Target, an MmcQ-like protein: MNIQQLYEFCLSKKAVTEHFPFDEDTLVFKVGGKMFCLTSLKEWEKGTPALNLKGDPEKNEELRAEYEAINPGFHMNKTYWNTVDFNGDVSDKMMLELINHSYELIYKGLTKKLRDEIEKEAN

Starting minibinder, 92 residues: MKKISIEELRKRFKNSIADQIKAQLYKLFKEVLKSEGDIESEAFDLMMELDGLSEKQLEKVLKKLTKKYGKSGKKKMPKKEIEKIIEEIRNQ

Predicted complex (target, then binder):
């Protein structure tokens, strides 16, 4: 998967926007103003792309134990965030599933009012 | 624009005042945090506390932290003290 495919996949989801809230290198996708996927553009250029994705703490421990490519989130809250490397034991299909899970966790954590507003605009 | 390159993505930062203020706050958090652990991880947590703040509120957080840090003679602050400041401004 390349950066174009990641960009298109994330933006195909309801109410997703892109931002650079840390520096000019860290691309962040948000839903309802909250981050669900982060990536370093420099790492894409180097051929070592990775995503930072949110997950449930217990599931995160299981994933990190099972997959070499899944590690505690680099420079972030390690309870909730993973760094998931491309080009390892995580397939592109699984990466898309992890992105979806992160999106759903963040979406479900939005206020009911905001979720309702998002659903109205999507229709 | 649906077709995007890394170079085009990098240009997006310049067009967001809110992102520029947040990026300044991230650097400031790393400078002012009193941490015995992973400063970067604690700064990340503080960045999550900025979600939902307006540009005016973000500017207030930046100004208040800068002023407090300077007045203290650059004395570092625990994460909870910074979280209190953010929460006070969120509730304004």
């Amino acid at each position: 998967m390349n950066i174009q495919q990641l960009y298109e996949f994330c933006l195909s989801k309801k109410a997703v926007t892109e931002h650079f809230p840390f520096d000019e290198d860290t691309l962040v996708f948000k839903v309802g103003g909250k981050m669900f996927c982060l990536t370093s553009l420099k790492e894409w250029e180097k051929g070592t792309p990775a995503l930072n994705l949110k997950g449930d703490p217990e599931k995160n421990e299981e994933l990190r134990a099972e997959y070499e490519a899944i590690n505690p989130g680099f420079h972030m809250n390690k309870t909730y965030w993973n760094t998931v490397d491309f080009n390892g034991d995580v397939s592109d299909k699984m990466m898309l599933e992890l992105i979806n899970h992160s999106y759903e966790l963040i979406y479900k954590g939005l206020t009911k009012k905001l979720r309702d507003e998002i659903e109205k605009e999507a229709n | 624009m649906k077709k995007i390159s890394i170079e085009e993505l990098r240009k997006r930062f310049k067009n967001s005042i809110a992102d520029q203020i947040k990026a300044q706050l991230y650097k400031l958090f790393k400078e002012v945090l009193k941490s015995e652990g992973d400063i970067e991880s604690e700064a990340f947590d503080l960045m999550m506390e900025l979600d939902g703040l307006s540009e005016k509120q973000l500017e207030k957080v930046l100004k208040k932290l800068t002023k407090k840090y300077g007045k203290s003679g650059k004395k570092k602050m625990p994460k909870k003290e910074i979280e209190k400041i953010i929460e006070e401004i969120r509730n304004q």

The site centres on a target loop carrying F20, P21 and F22, which the binder's second helix runs along. To one side, the binder's N-terminal loop and first helix cover target Q4, Y7, L27 and L41, bordered by acidic E18 and E45. To the other, its third helix meets target M35, M76 and W81, bordered by lysines. None of these binders has been made or tested; all structures and binding effects are predictions. The starting design is the first lead.

## Mutant 1: K22→V

If we introduce K22→V, the prediction is much looser binding. In helix 2, binder K22 rests against target P21, near the like charge of target K30. Valine removes that repulsion, yet the mutant cannot be placed reliably on the target. Its β-branched side chain may fit this helical position poorly. The lead keeps K22.

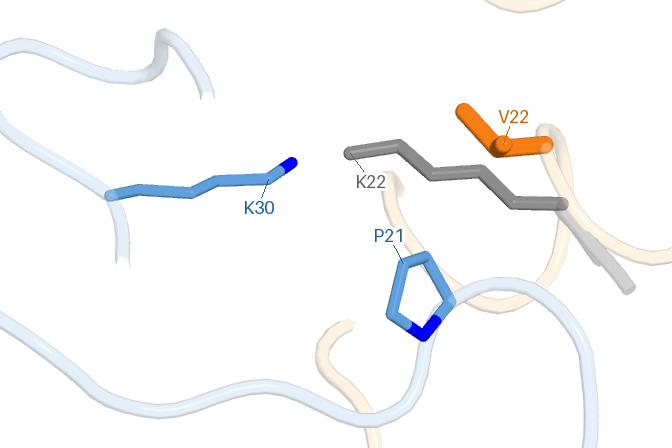
Binder K22→V beside target P21 and K30, with the old side chain gray, the new one orange and target residues blue. Throughout, dashed lines are the polar contacts of just the one model drawn; the description keeps to bonds found in a majority of the models.

## Mutant 2: F44→G

F44→G probably leaves the binder holding the target less tightly, as modelled. The binder's ring reaches from helix 3 into target F22, M35, M76 and W81, whereas glycine only grazes target H75. Binder Y26 gains a hydrogen bond to that histidine, apparently too little to offset an emptied hydrophobic patch and a more flexible helix. F44 stays.

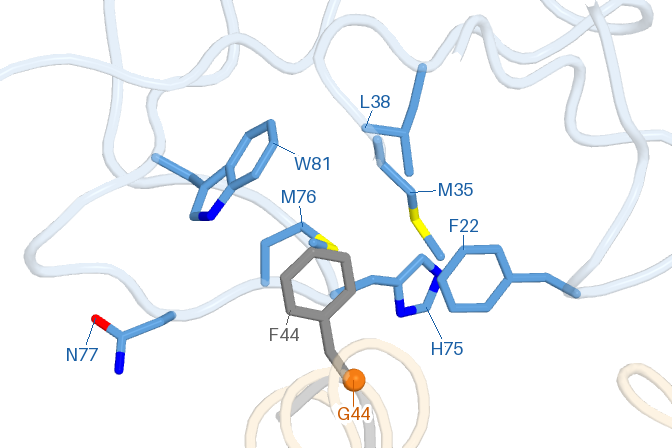
Binder F44→G among target F22, M35, H75, M76 and W81.

## Mutant 3: Y26→F

From what the model says, Y26→F likely diminishes binding. Either ring at this helix 2 position lies against target F22, but the contacts of binder R12 with target F20 and binder S41 with target M76 disappear. The local contacts do not explain why the hydroxyl matters. Y26 stays.

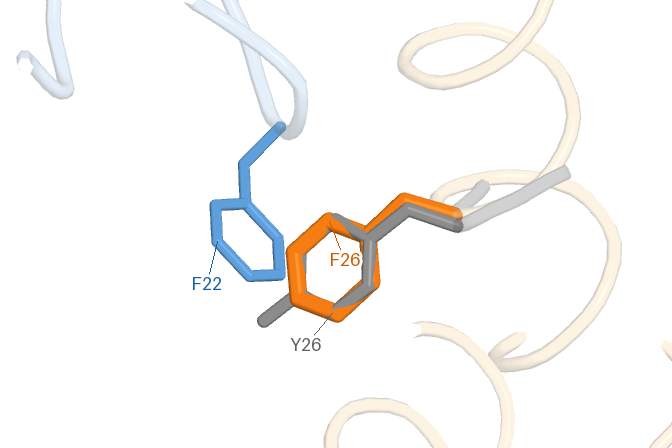
Binder Y26→F next to target F22.

## Mutant 4: Y26→K

Given Y26→K, the mutant is expected to fall far short of the current lead in binding. Lysine trades the ring contact with target F22 for a salt bridge to target D23. Among other shifts, binder D19 loses its hold on target H19 and the F20 backbone. An ion pair seems a poor substitute for aromatic packing here, and the mutation is dropped.

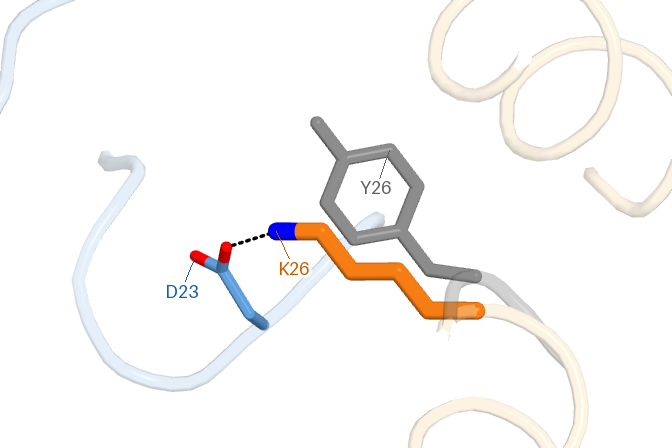
Binder Y26→K with target D23, the old binder overlaid on the new pose.

## Mutant 5: R10→K + S41→F

The likely effect of R10→K + S41→F is that predicted binding gets much weaker. In the lead, binder R10 in helix 1 touches target L41 and pairs with target E45, while binder S41 in helix 3 hydrogen-bonds to the target M76 backbone. The mutant has no dependable pose. Phenylalanine cannot make serine's side-chain bond, and lysine has less reach than arginine, but neither can be blamed alone. Both are discarded.

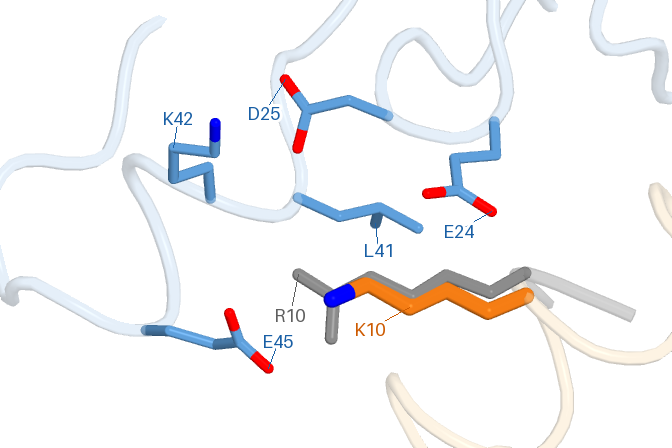
Binder R10→K near target D25, L41 and E45.

## Mutant 6: E40→K

If we introduce E40→K, we expect steady binding. This helix 3 residue leans on target H75 either way, and lysine adds a hydrogen bond to it. The sign of the charge seems to matter little here. The lead retains E40.

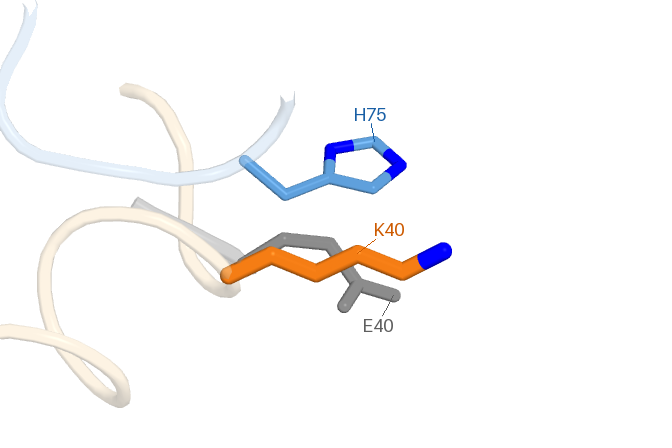
Binder E40→K beside target H75.

## Mutant 7: K3→I

K3→I probably leaves modelled binding just as tight. In the binder's N-terminal loop, a glancing contact with target Q4 becomes closer packing, while binder M48 slips away from target W81. With no net gain, the mutation is not carried forward.

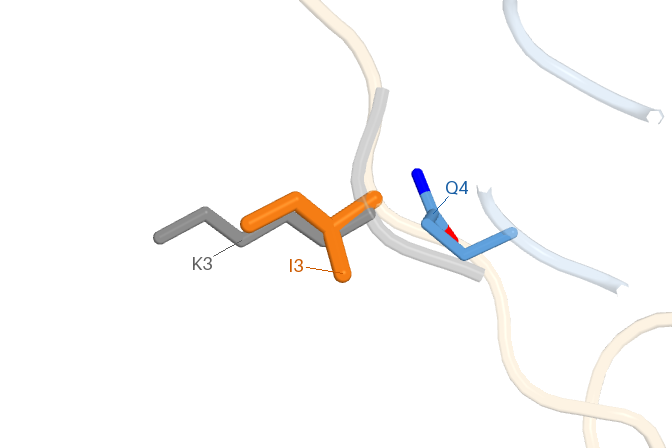
Binder K3→I beside target Q4.

## Mutant 8: F44→L

According to the model, F44→L likely diminishes binding sharply. Leucine is still hydrophobic, but no trustworthy bound arrangement emerges. Together with the glycine result, this suggests that the patch around target F22, M35, M76 and W81 prefers a broad, flat ring. Why leucine fares worse than glycine is unclear. The lead is unchanged.

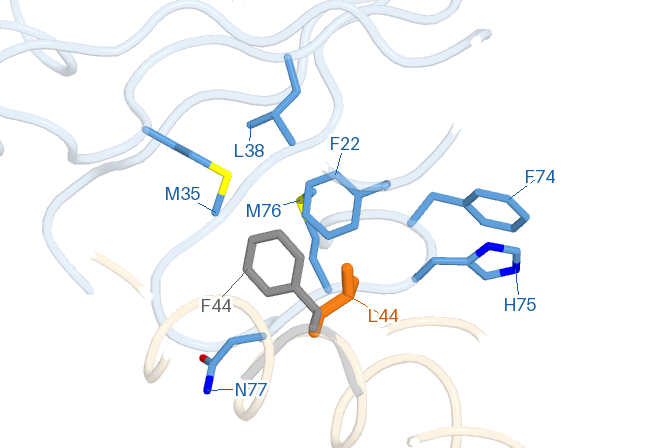
Binder F44→L near target F22, M35 and M76, the mutant overlaid on the earlier design's pose.

## Mutant 9: K3→Q

Given K3→Q, the mutant is expected to equal the current lead in binding. Glutamine, like lysine, only brushes target Q4. Charged, polar and hydrophobic side chains all fare alike at this loop position, suggesting it contributes little. K3 stays.

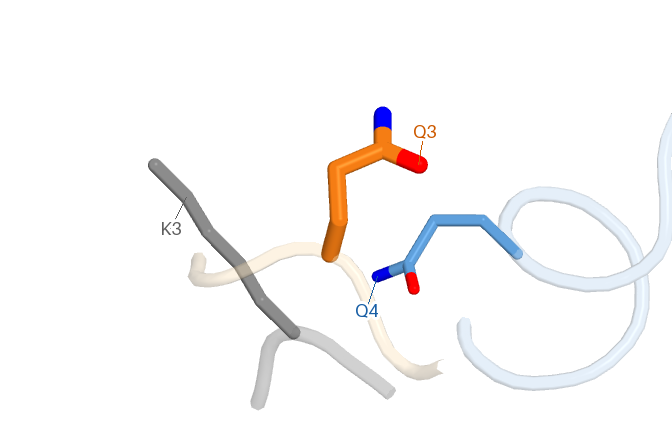
Binder K3→Q beside target Q4.

## Mutant 10: K2→T

The likely effect of K2→T is that computed binding gets neither stronger nor weaker. A backbone hydrogen bond from this loop residue to target Q4 gives way to faint contacts with target Q4, Y7 and E8. That bond appears dispensable, but the lead keeps K2.

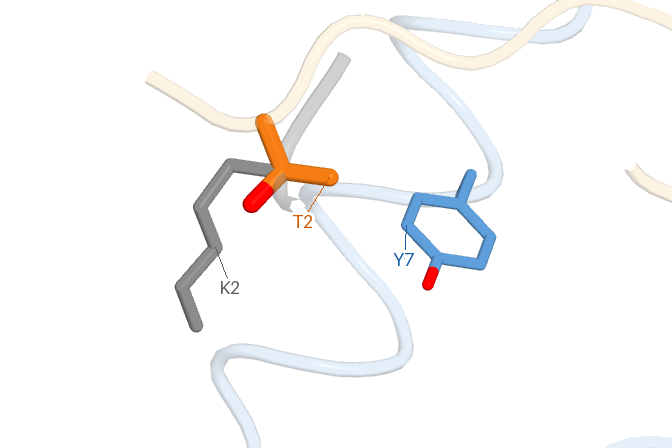
Binder K2→T near target Y7.

## Mutant 11: E49→M + D51→E

If we introduce E49→M + D51→E, the prediction is tighter binding. Binder position 49, in helix 3, has no lasting target contact before or after. In the following loop, binder D51 simply rests on target K34, whereas E51 adds a salt bridge to it and a hydrogen bond to the target M35 backbone. Binder M48 loses its packing against target W81. Glutamate's extra reach is a plausible cause of the gain, though the two mutations are not tried separately. This mutant becomes the current lead.

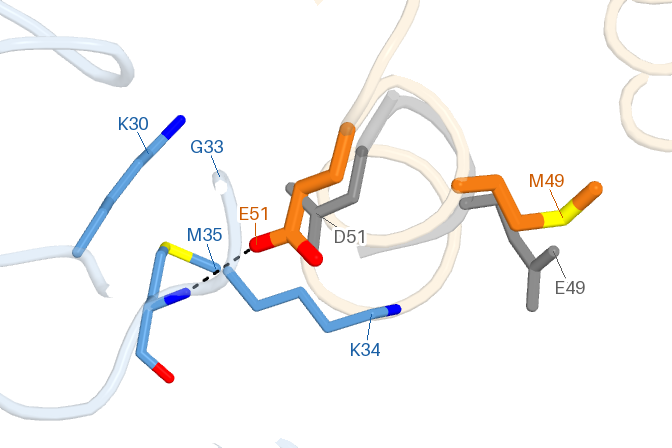
Binder E49→M + D51→E with target K30, G33, K34 and M35.

## Mutant 12: D19→N + V32→A

D19→N + V32→A probably leaves the binder with a far weaker predicted grip. Both positions lie in helix 2. Binder D19 sits against target H19 and F20 and hydrogen-bonds to the F20 backbone, while binder V32 has no persistent target contact. The mutant's placement is too uncertain to read. Asparagine may accept that bond less well, or alanine may loosen the binder's own fold. Neither is kept.

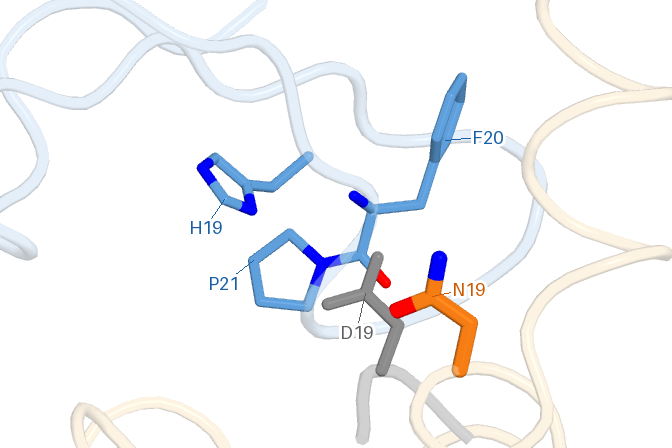
Binder D19→N beside target H19, F20 and P21.

## Mutant 13: M48→E

From what the model says, M48→E likely enhances binding. In the current lead, this helix 3 methionine only skims target M35 and W81. Glutamate lies against target W81, hydrogen-bonds to it and forms a salt bridge with target K54. Binder E51 meanwhile gains contact with target M35 and loses its salt bridge to target K34. A carboxylate seems well suited to this edge, where an indole NH and a lysine offer polar partners. E48 joins M49 and E51 in the lead.

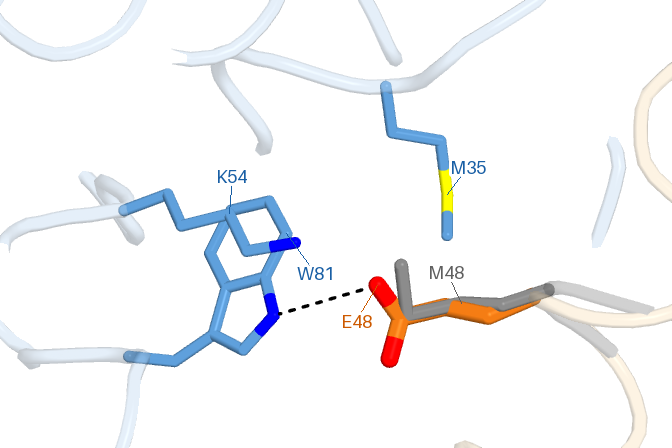
Binder M48→E with target M35, K54 and W81.

## Mutant 14: I4→Q

Given I4→Q, the mutant is expected to match the current lead in binding. Binder I4 touches target Y7 and makes a backbone hydrogen bond to target Q4; the new glutamine holds no stable contact. The binder's N-terminal loop again appears to bear little load. I4 stays.

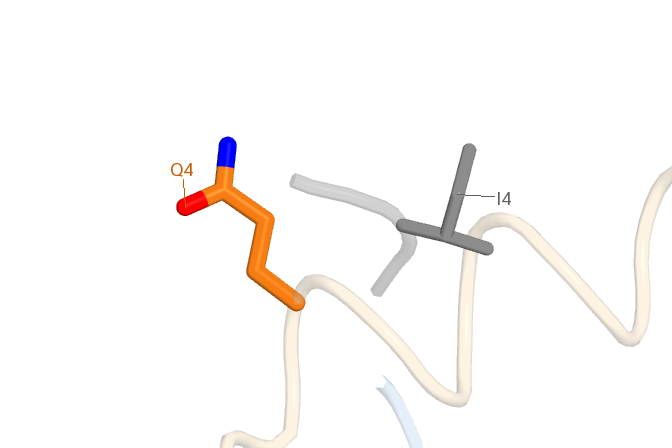
Binder I4→Q, the old binder overlaid on the new pose, with no target residue close enough to draw.

## Mutant 15: E51→V

The likely effect of E51→V is that predicted binding stays about the same. Valine sits against target G33 and K34 and gives up the hydrogen bond to the target M35 backbone, while binder E48 loses its salt bridge to target K54. New contacts may compensate: binder A23 meets target F22, and binder S41 bonds to the target N77 backbone. Glutamate thus seems replaceable in this setting, though the lead retains it.

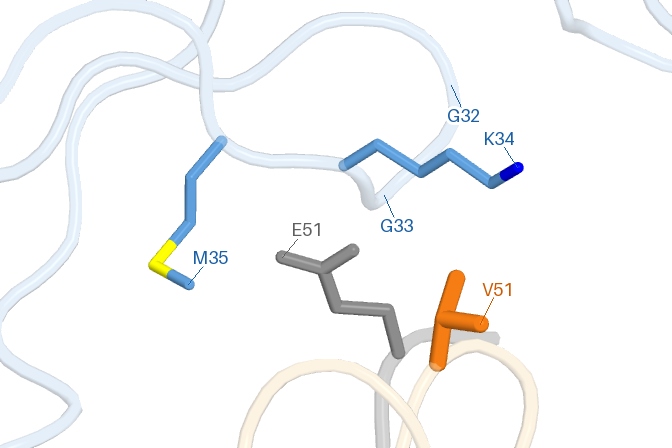
Binder E51→V beside target G32, G33, K34 and M35.

## Mutant 16: K22→S

If we introduce K22→S, we expect tighter binding. Serine keeps the contact with target P21, adds a hydrogen bond to its backbone and removes the positive charge near target K30. Binder A23 now touches target F22, and binder E51 regains its salt bridge to target K34. Valine also removes the charge yet fares badly in the starting design, so serine's small size and hydroxyl probably matter. This mutant becomes the lead.

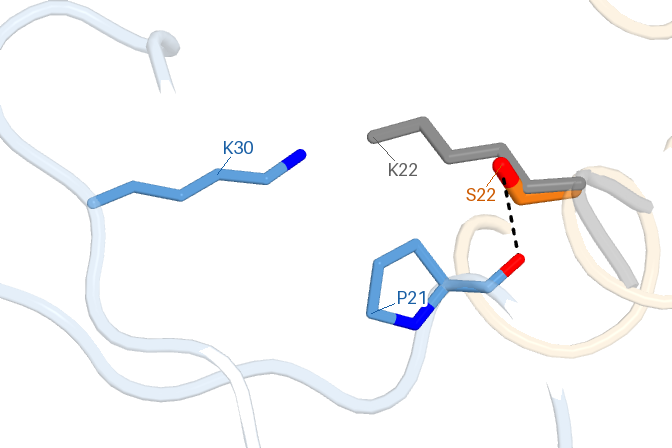
Binder K22→S beside target P21 and K30.

## The final design

The best design carries K22→S + M48→E + E49→M + D51→E. It is predicted to bind far better than the start, with a confidently modelled interface.

Final sequence: MKKISIEELRKRFKNSIADQISAQLYKLFKEVLKSEGDIESEAFDLMEMLEGLSEKQLEKVLKKLTKKYGKSGKKKMPKKEIEKIIEEIRNQ

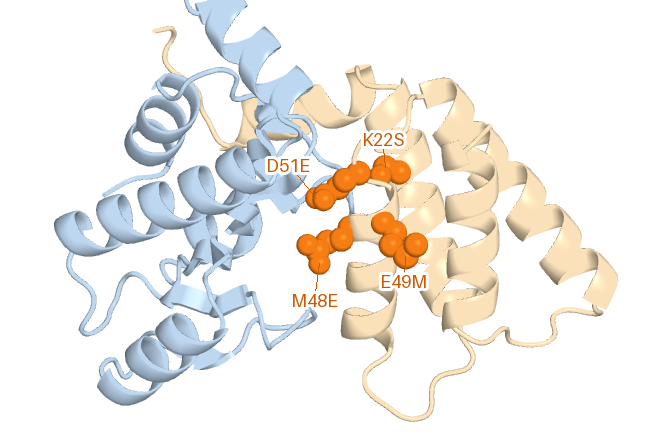
The whole final complex, with the target pale blue, the binder pale orange and side chains that differ from the start as orange spheres.

## What this target wants

The predictions favor aromatic rings around target F22: phenylalanine at binder position 44, which also reaches target M35, M76 and W81, and tyrosine at binder position 26. Around that core they favor well-placed polar groups, with serine at 22 for the target P21 backbone and glutamate at 48 for target K54 and W81. Binder position 51, beside target K34, accepts glutamate or valine. Binder R10, D19 and S41 are worth preserving for their polar bonds, although the evidence comes only from double mutants. Binder positions 2, 3, 4 and 40 tolerate the substitutions tried without gaining from them. The changes to avoid are removing the ring at 26 or 44, dropping the hydroxyl at 26, and placing valine at 22.